User: The target is a Zn-ribbon domain-containing OB-fold protein from Alphaproteobacteria.

Target sequence: MMERPMTDEQIPEFAPFWRNVAARRLCFPRCEACGRFHWYPLTRCPHCFAADIEWCAVEPRGTLYSWTVVRHAFAATFVDRLPYVVGLIEFPDAPGIRLVSEVRTASTDALWVSMPVRARFVDGSGAGELHFVPTTPNGRESHEDSDLCDSSIQ

Starting minibinder: GELIDYYHELWIRLDGDTYIVLWDAELDNDVLEFYYEFTIPKSEFGGTRDPSEVRKSARKVFKEQIKQILLYIFGNEDEYEEYLLNN

Predicted complex (target, then binder):
Amino acid sequence: MMERPMTDEQIPEFAPFWRNVAARRLCFPRCEACGRFHWYPLTRCPHCFAADIEWCAVEPRGTLYSWTVVRHAFAATFVDRLPYVVGLIEFPDAPGIRLVSEVRTASTDALWVSMPVRARFVDGSGAGELHFVPTTPNGRESHEDSDLCDSSIQ
Amino acid sequence: GELIDYYHELWIRLDGDTYIVLWDAELDNDVLEFYYEFTIPKSEFGGTRDPSEVRKSARKVFKEQIKQILLYIFGNEDEYEEYLLNN
């Protein structure tokens, strides 16, 4: 039997993360004593051992640190989505965080180190659900489609 | 399934103050394809250029990172620890 993604009931230290995801926020634990972020969530700072942990909201944009292409469904939720990509994502506003999440891409060959990605918060699943998608770098051309589609096409 | 690491390649080069590590591995007859290309600041090695120390740190980084990916994939710490022991 394949287990579901982590939840409050299974790993209490992750509870603030998933509650904020359900509210469409991306939050990471930061030690109030030394100011450092850490991941995996813990009850004490792994850097200075202080117990005062604050959950800080960050911009839901990051860069792809590494990834794994998965070609077998270890969980039933992925049977119809092979192959899929699981990535480690870093965040400029939370140094030291490497979040594991699905990366949805048109092709597994279209990924590269430091590729900009952004979070997508999925409504309607009952529990908060999160994945990442590639972003378009600033300054890429918008095409004439914006001129054609800005009004009443129905 | 059994982990089989037939295409385990760890390549390390230094680019300025950054080690670039490529780890390419396949497990269990192409069930999982791991592609790790990551950078490690030279400062994480205390300034050493000893290849064996760099390889040790690279393997530690790999082990720590793959554990989180396997937990995501398997959803069960016991299962992915068994998976790692077979590799």

All structures and binding changes here are a model's predictions, not measurements. In the first trial, what does the binder mutation Q65→D do?

Model: Predicted binding stays about the same. This puts a shorter, acidic side chain in the binder's first helix, but neither version docks in a reliable way. The starting design remains the template, the best design so far, on which each trial builds.

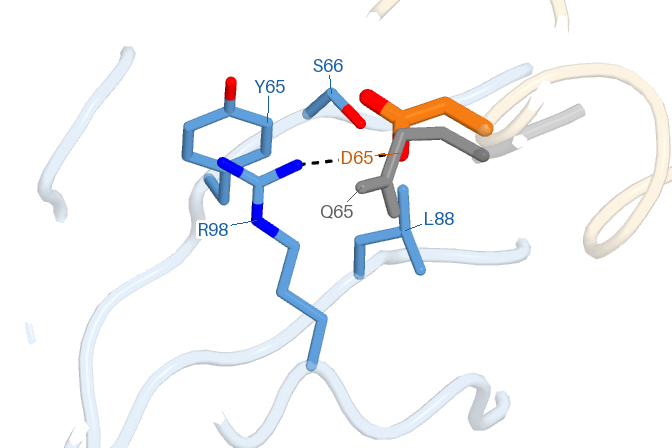
Q65→D with target Y65, S66, L88 and R98; close-ups show the old side chain in gray, the new one in orange and target residues in blue. These views use one predicted model apiece and draw its polar contacts as dashes; a bond that most other predictions lack is treated as absent in the text.

User: What about E33→I + Q65→E + F74→M?

Model: Together they are predicted to weaken binding, so the template stays. With no dependable placement before or after, contacts cannot tell us which mutation is responsible.

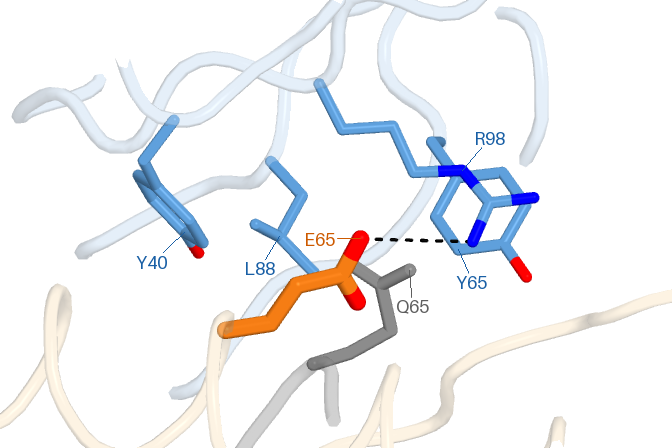
Q65→E with target Y40, Y65, L88 and R98.

User: And Y72→D?

Model: The modelled interaction gets weaker, and the binder keeps Y72. Trading an aromatic ring for a small charged group may remove useful packing surface, though the docking is too uncertain to confirm it.

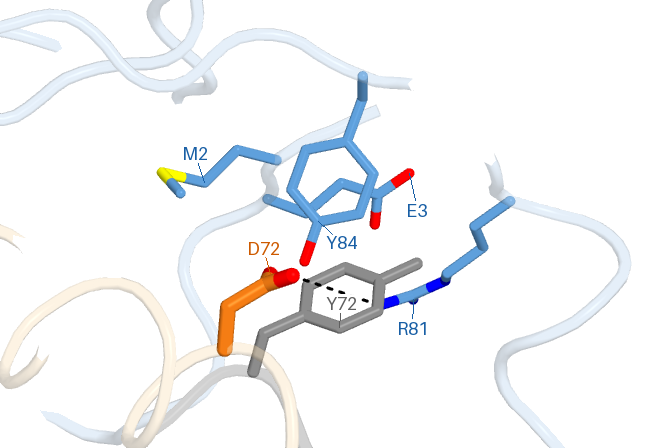
Y72→D, with the old binder laid onto the new pose, and target M2, E3, R81 and Y84.

User: How does E37→R + F38→R + Q65→E fare?

Model: Expected affinity is essentially unchanged. Two arginines in the fourth strand and an acid in the first helix still leave the binder without a well-defined site, and none is kept.

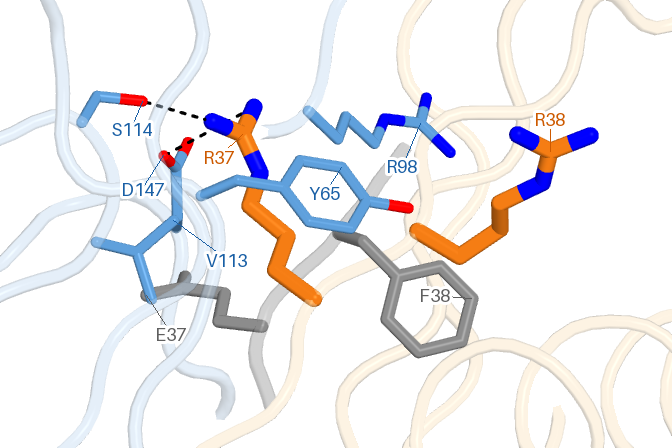
E37→R + F38→R, with the old binder laid onto the new pose, and target Y65, R98, V113, S114 and D147.

User: What happens with I69→S?

Model: It makes no appreciable difference to predicted binding. A small polar side chain replaces a hydrophobic one, the placement remains uncertain, and the template stands.

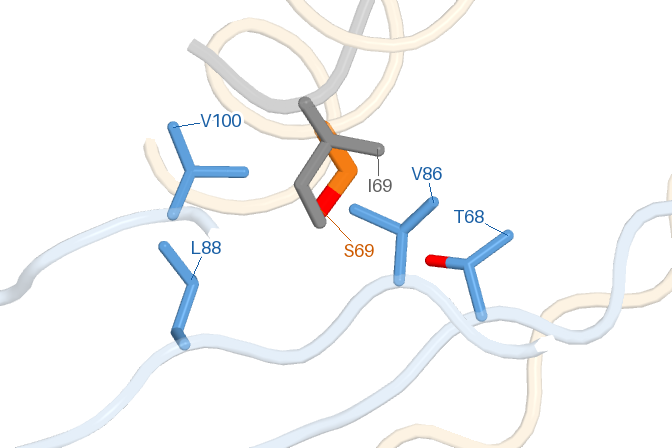
I69→S with target T68, V86, L88 and V100.

User: What about Y36→Q + Q65→D + I69→M?

Model: This combination is predicted to strengthen binding and becomes the template. The binder now has a credible position against the target's strands. Its Q36 hydrogen-bonds to target Y65 and rests against Y65 and S66. From the helix, D65 hydrogen-bonds to target Y65, touches L88 and forms a salt bridge with R98, while binder M69 lies across target S66, W67, V86 and L88.

Flexible, nonpolar methionine plausibly suits that largely hydrophobic surface. Q65→D did little alone, however, and no single mutation can take the credit.

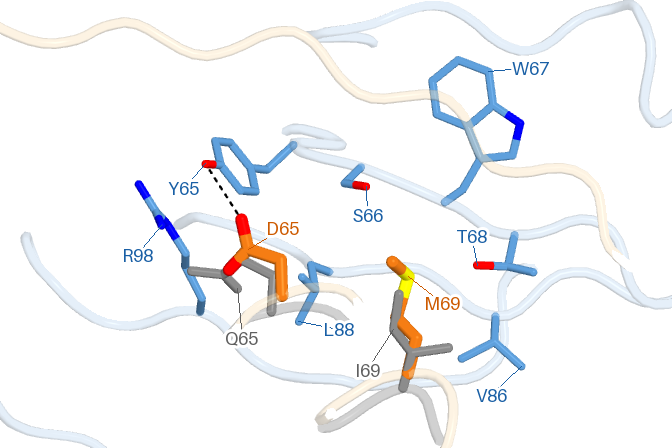
I69→M + Q65→D with target Y65, S66, W67, T68, V86, L88 and R98.

User: What does E37→Q do?

Model: It is expected to enhance affinity and is carried forward. Both side chains touch target V113, and a neutral amide may sit more comfortably than a charge beside that valine. Elsewhere, binder E33 gains a backbone hydrogen bond to target T68, while binder L32 loses contact with target T68 and F74.

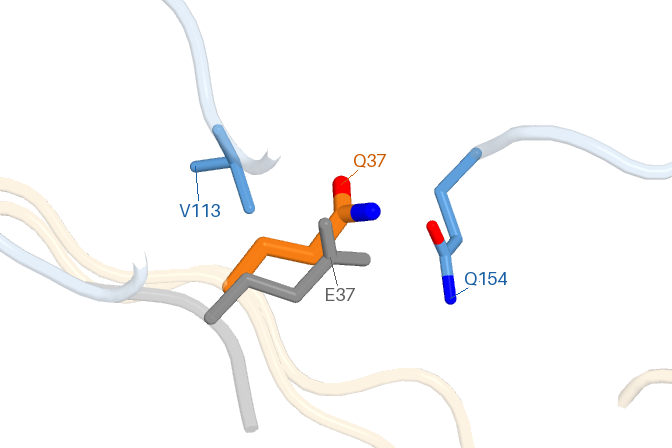
E37→Q with target V113 and Q154.

User: And K67→R?

Model: Predicted binding weakens, so K67 stays. Neither basic side chain consistently reaches the target from this helix position. The hydrogen bond from binder Q36 to target Y65 disappears, suggesting an indirect effect.

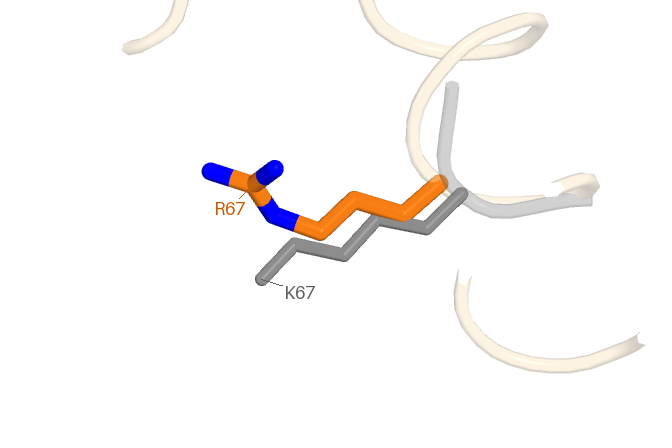
K67→R, with no target residue near enough to draw.

User: How does L32→F + Q68→R + Y83→W fare?

Model: The modelled interaction gets stronger, and all three join the template. On the binder's fourth strand, L32 touches target V70, whereas F32 reaches both V70 and F74. Binder R68 keeps the glutamine's contact with target L88 and adds a hydrogen bond to the backbone of target R98. In the second helix, Y83 leans on target F74, but W83 finds no lasting partner.

The new aromatic packing and arginine's longer reach may both help, but their contributions cannot be separated.

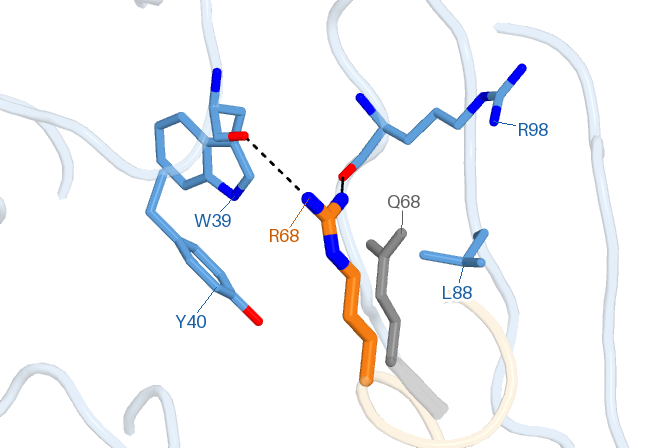
Q68→R with target W39, Y40, L88 and R98.

User: What happens with V31→L?

Model: It is expected to reduce affinity and is dropped. Binder V31 pairs its backbone with that of target R71 and nestles against H72 and F74. Leucine keeps the first two contacts but loses target F74, although binder Q36 gains a hydrogen bond to target S66. The compact, strand-favoring valine probably fits this spot better.

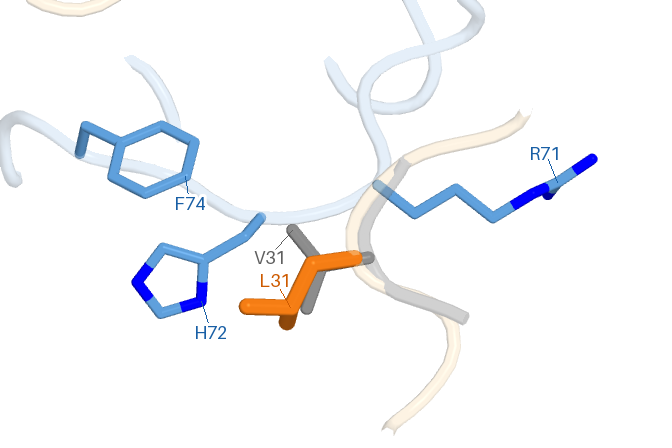
V31→L with target R71, H72 and F74.

User: What about E33→R + R68→H + F74→A?

Model: These are predicted to weaken binding, leaving the template as it is. Binder R33 keeps the backbone hydrogen bonds but loses the salt bridge to target R71, bringing like charges together. H68 only grazes target V100, giving up L88 and the R98 backbone. Binder A74 loses the phenylalanine's contact with the target's own F74.

Any of these losses could matter. New contacts from binder E77, Y80 and E81 to target W18, V100 and F14, respectively, apparently do not compensate.

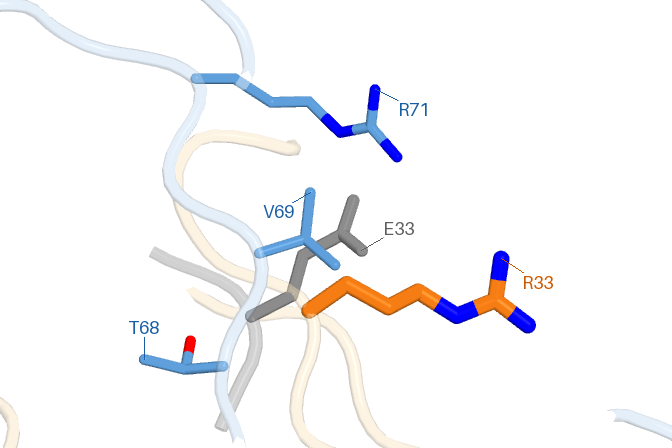
E33→R with target T68, V69 and R71.

User: And L22→K?

Model: Predicted binding strengthens, and K22 enters the template. Leucine at this third-strand position has no regular target contact, while lysine just brushes target V113. Binder Q37 gains a backbone hydrogen bond to target Y65, but binder Y35 loses its backbone bond to target S66, and binder Q36 lets go of target Y65. These mixed changes do not clearly explain the gain.

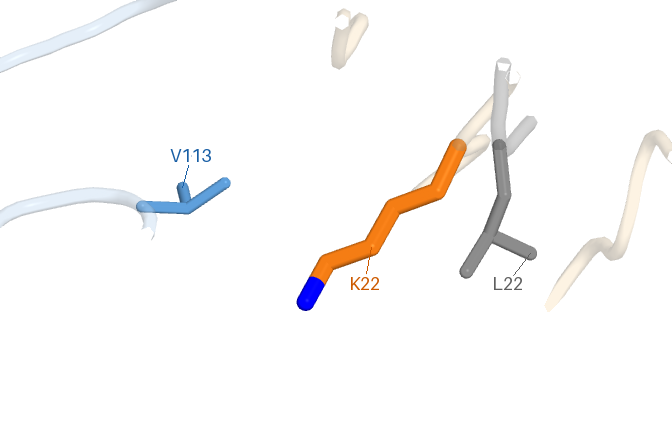
L22→K with target V113.

User: What does F38→L do?

Model: This mutation is expected to enhance affinity, so it is kept. Binder F38 only skims target Y65, whereas L38 settles against it, although the backbone hydrogen bond from binder Q37 to that tyrosine is lost. The smaller hydrophobic side chain may fit more closely beside the ring.

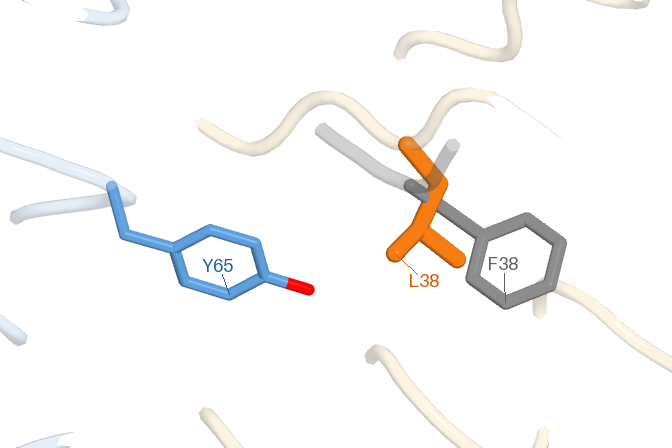
F38→L with target Y65.

User: How does V31→L fare on this template?

Model: The modelled interaction gets far weaker, and V31 stays. Valine holds target R71, H72 and F74, but with leucine the binder can no longer be placed reliably. The direction matches the earlier trial, though contacts cannot explain why the penalty is now so large.

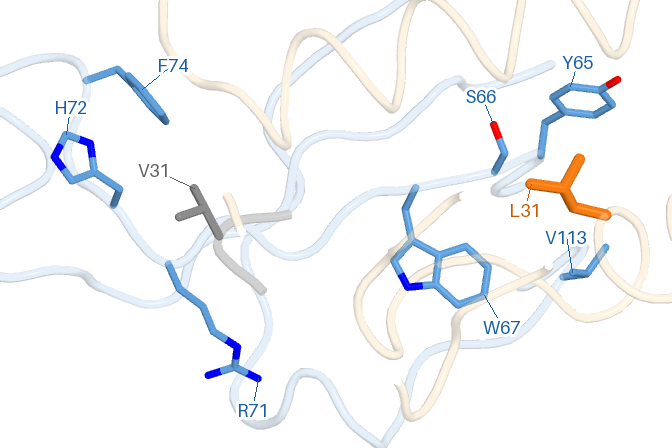
V31→L, with the variant laid onto the earlier design's pose, and target residues including R71, H72 and F74.

User: What about F62→H?

Model: It is predicted to weaken binding greatly and is discarded. Binder F62 has no persistent target contact, and H62 barely reaches target R98, yet the whole binder shifts. Its D65 gains a salt bridge with target R98, its M69 trades target L88 for V100, and its E33 loses the backbone bond to target T68. Phenylalanine may support the binder's own core in a way that the more polar histidine cannot.

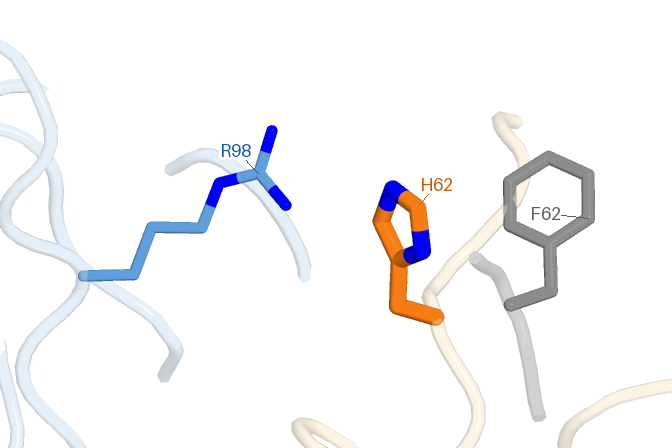
F62→H with target R98.

User: And G1→Q?

Model: Expected affinity falls, so the template keeps G1. Neither residue stays in touch with the target from the binder's N-terminus, and the contacts offer no explanation.

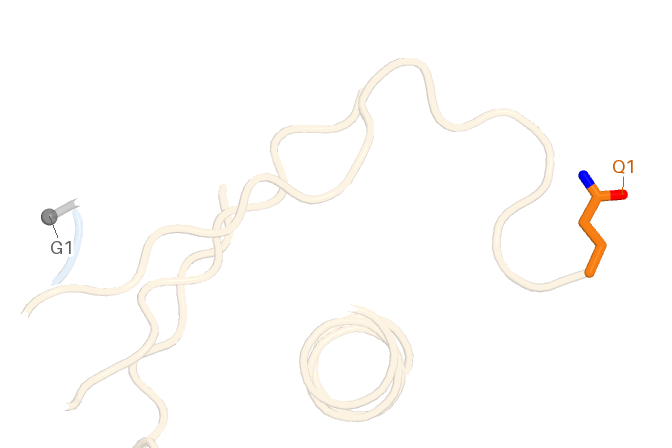
G1→Q, with the old binder laid onto the new pose and no target residue near enough to draw.

User: What happens with V31→A + M69→S + N76→T?

Model: The modelled interaction gets weaker, and none is carried forward. Binder A31 keeps valine's partners, and T76 grazes target M2 where N76 has no stable contact. Binder M69 covers target S66, W67, T68, V86 and L88, whereas S69 only brushes T68, V86, L88 and V100.

Elsewhere, binder F32 gains contact with target T68 as binder E33 loses its backbone bond there. Binder R68 adds a salt bridge to target E3 and a hydrogen bond to target Y40. Lost methionine packing is a plausible cause, but this trial does not isolate it.

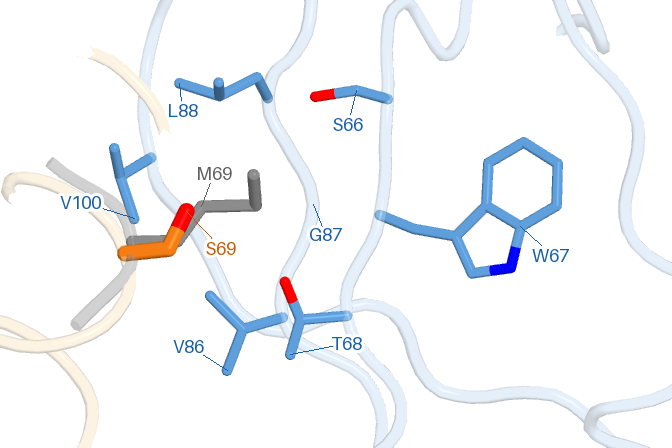
M69→S with target S66, W67, T68, V86, G87, L88 and V100.

User: Which design is best overall?

Model: It is the template left by F38→L, carrying L22→K + L32→F + Y36→Q + E37→Q + F38→L + Q65→D + Q68→R + I69→M + Y83→W. It is predicted to bind far more strongly than the start, with a confidently modelled interface.

Final sequence: GELIDYYHELWIRLDGDTYIVKWDAELDNDVFEFYQQLTIPKSEFGGTRDPSEVRKSARKVFKEDIKRMLLYIFGNEDEYEEWLLNN

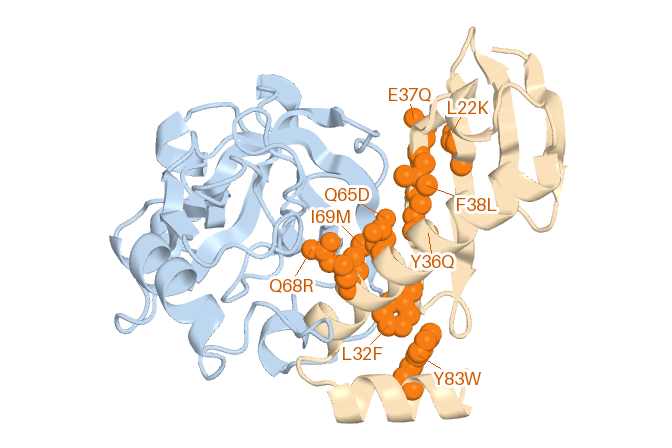
The whole final complex, with the target in pale blue, the binder in pale orange and the side chains that differ from the start as orange spheres.

User: What does this target want from a binder?

Model: The predictions favor a strand that extends the target's sheet, with a helix covering the neighboring hydrophobic face.

Along the strand, binder V31, E33 and Y35 pair backbones with target R71, V69 and W67, respectively. The favored design has valine at 31 against target H72 and F74, an aromatic ring at 32 against target V70 and F74, and an acid at 33 opposite target R71. Single mutations support neutral glutamine over glutamate at 37, beside target V113, and leucine over phenylalanine at 38, beside target Y65. They also support lysine at 22, for unclear reasons.

On the helix, the predictions favor sizeable hydrophobic side chains. Binder M69 spans target S66 to T68, V86 and L88. Binder Y72 covers target M6, V86, V100 and S101 and hydrogen-bonds to the E102 backbone, while binder I73 and F74 meet target F74. Alongside them, binder D65 touches target L88, and binder R68 reaches the target's R98 backbone. The preferences at binder positions 32, 33, 68, 69 and 74 rest on combined mutations and are less certain.

The predictions argue against leucine at 31, aspartate at 72 and, more tentatively, a positive charge at 33 or small side chains at 69 and 74. They also favor leaving binder G1, K67 and especially F62 alone, even though none holds the target directly.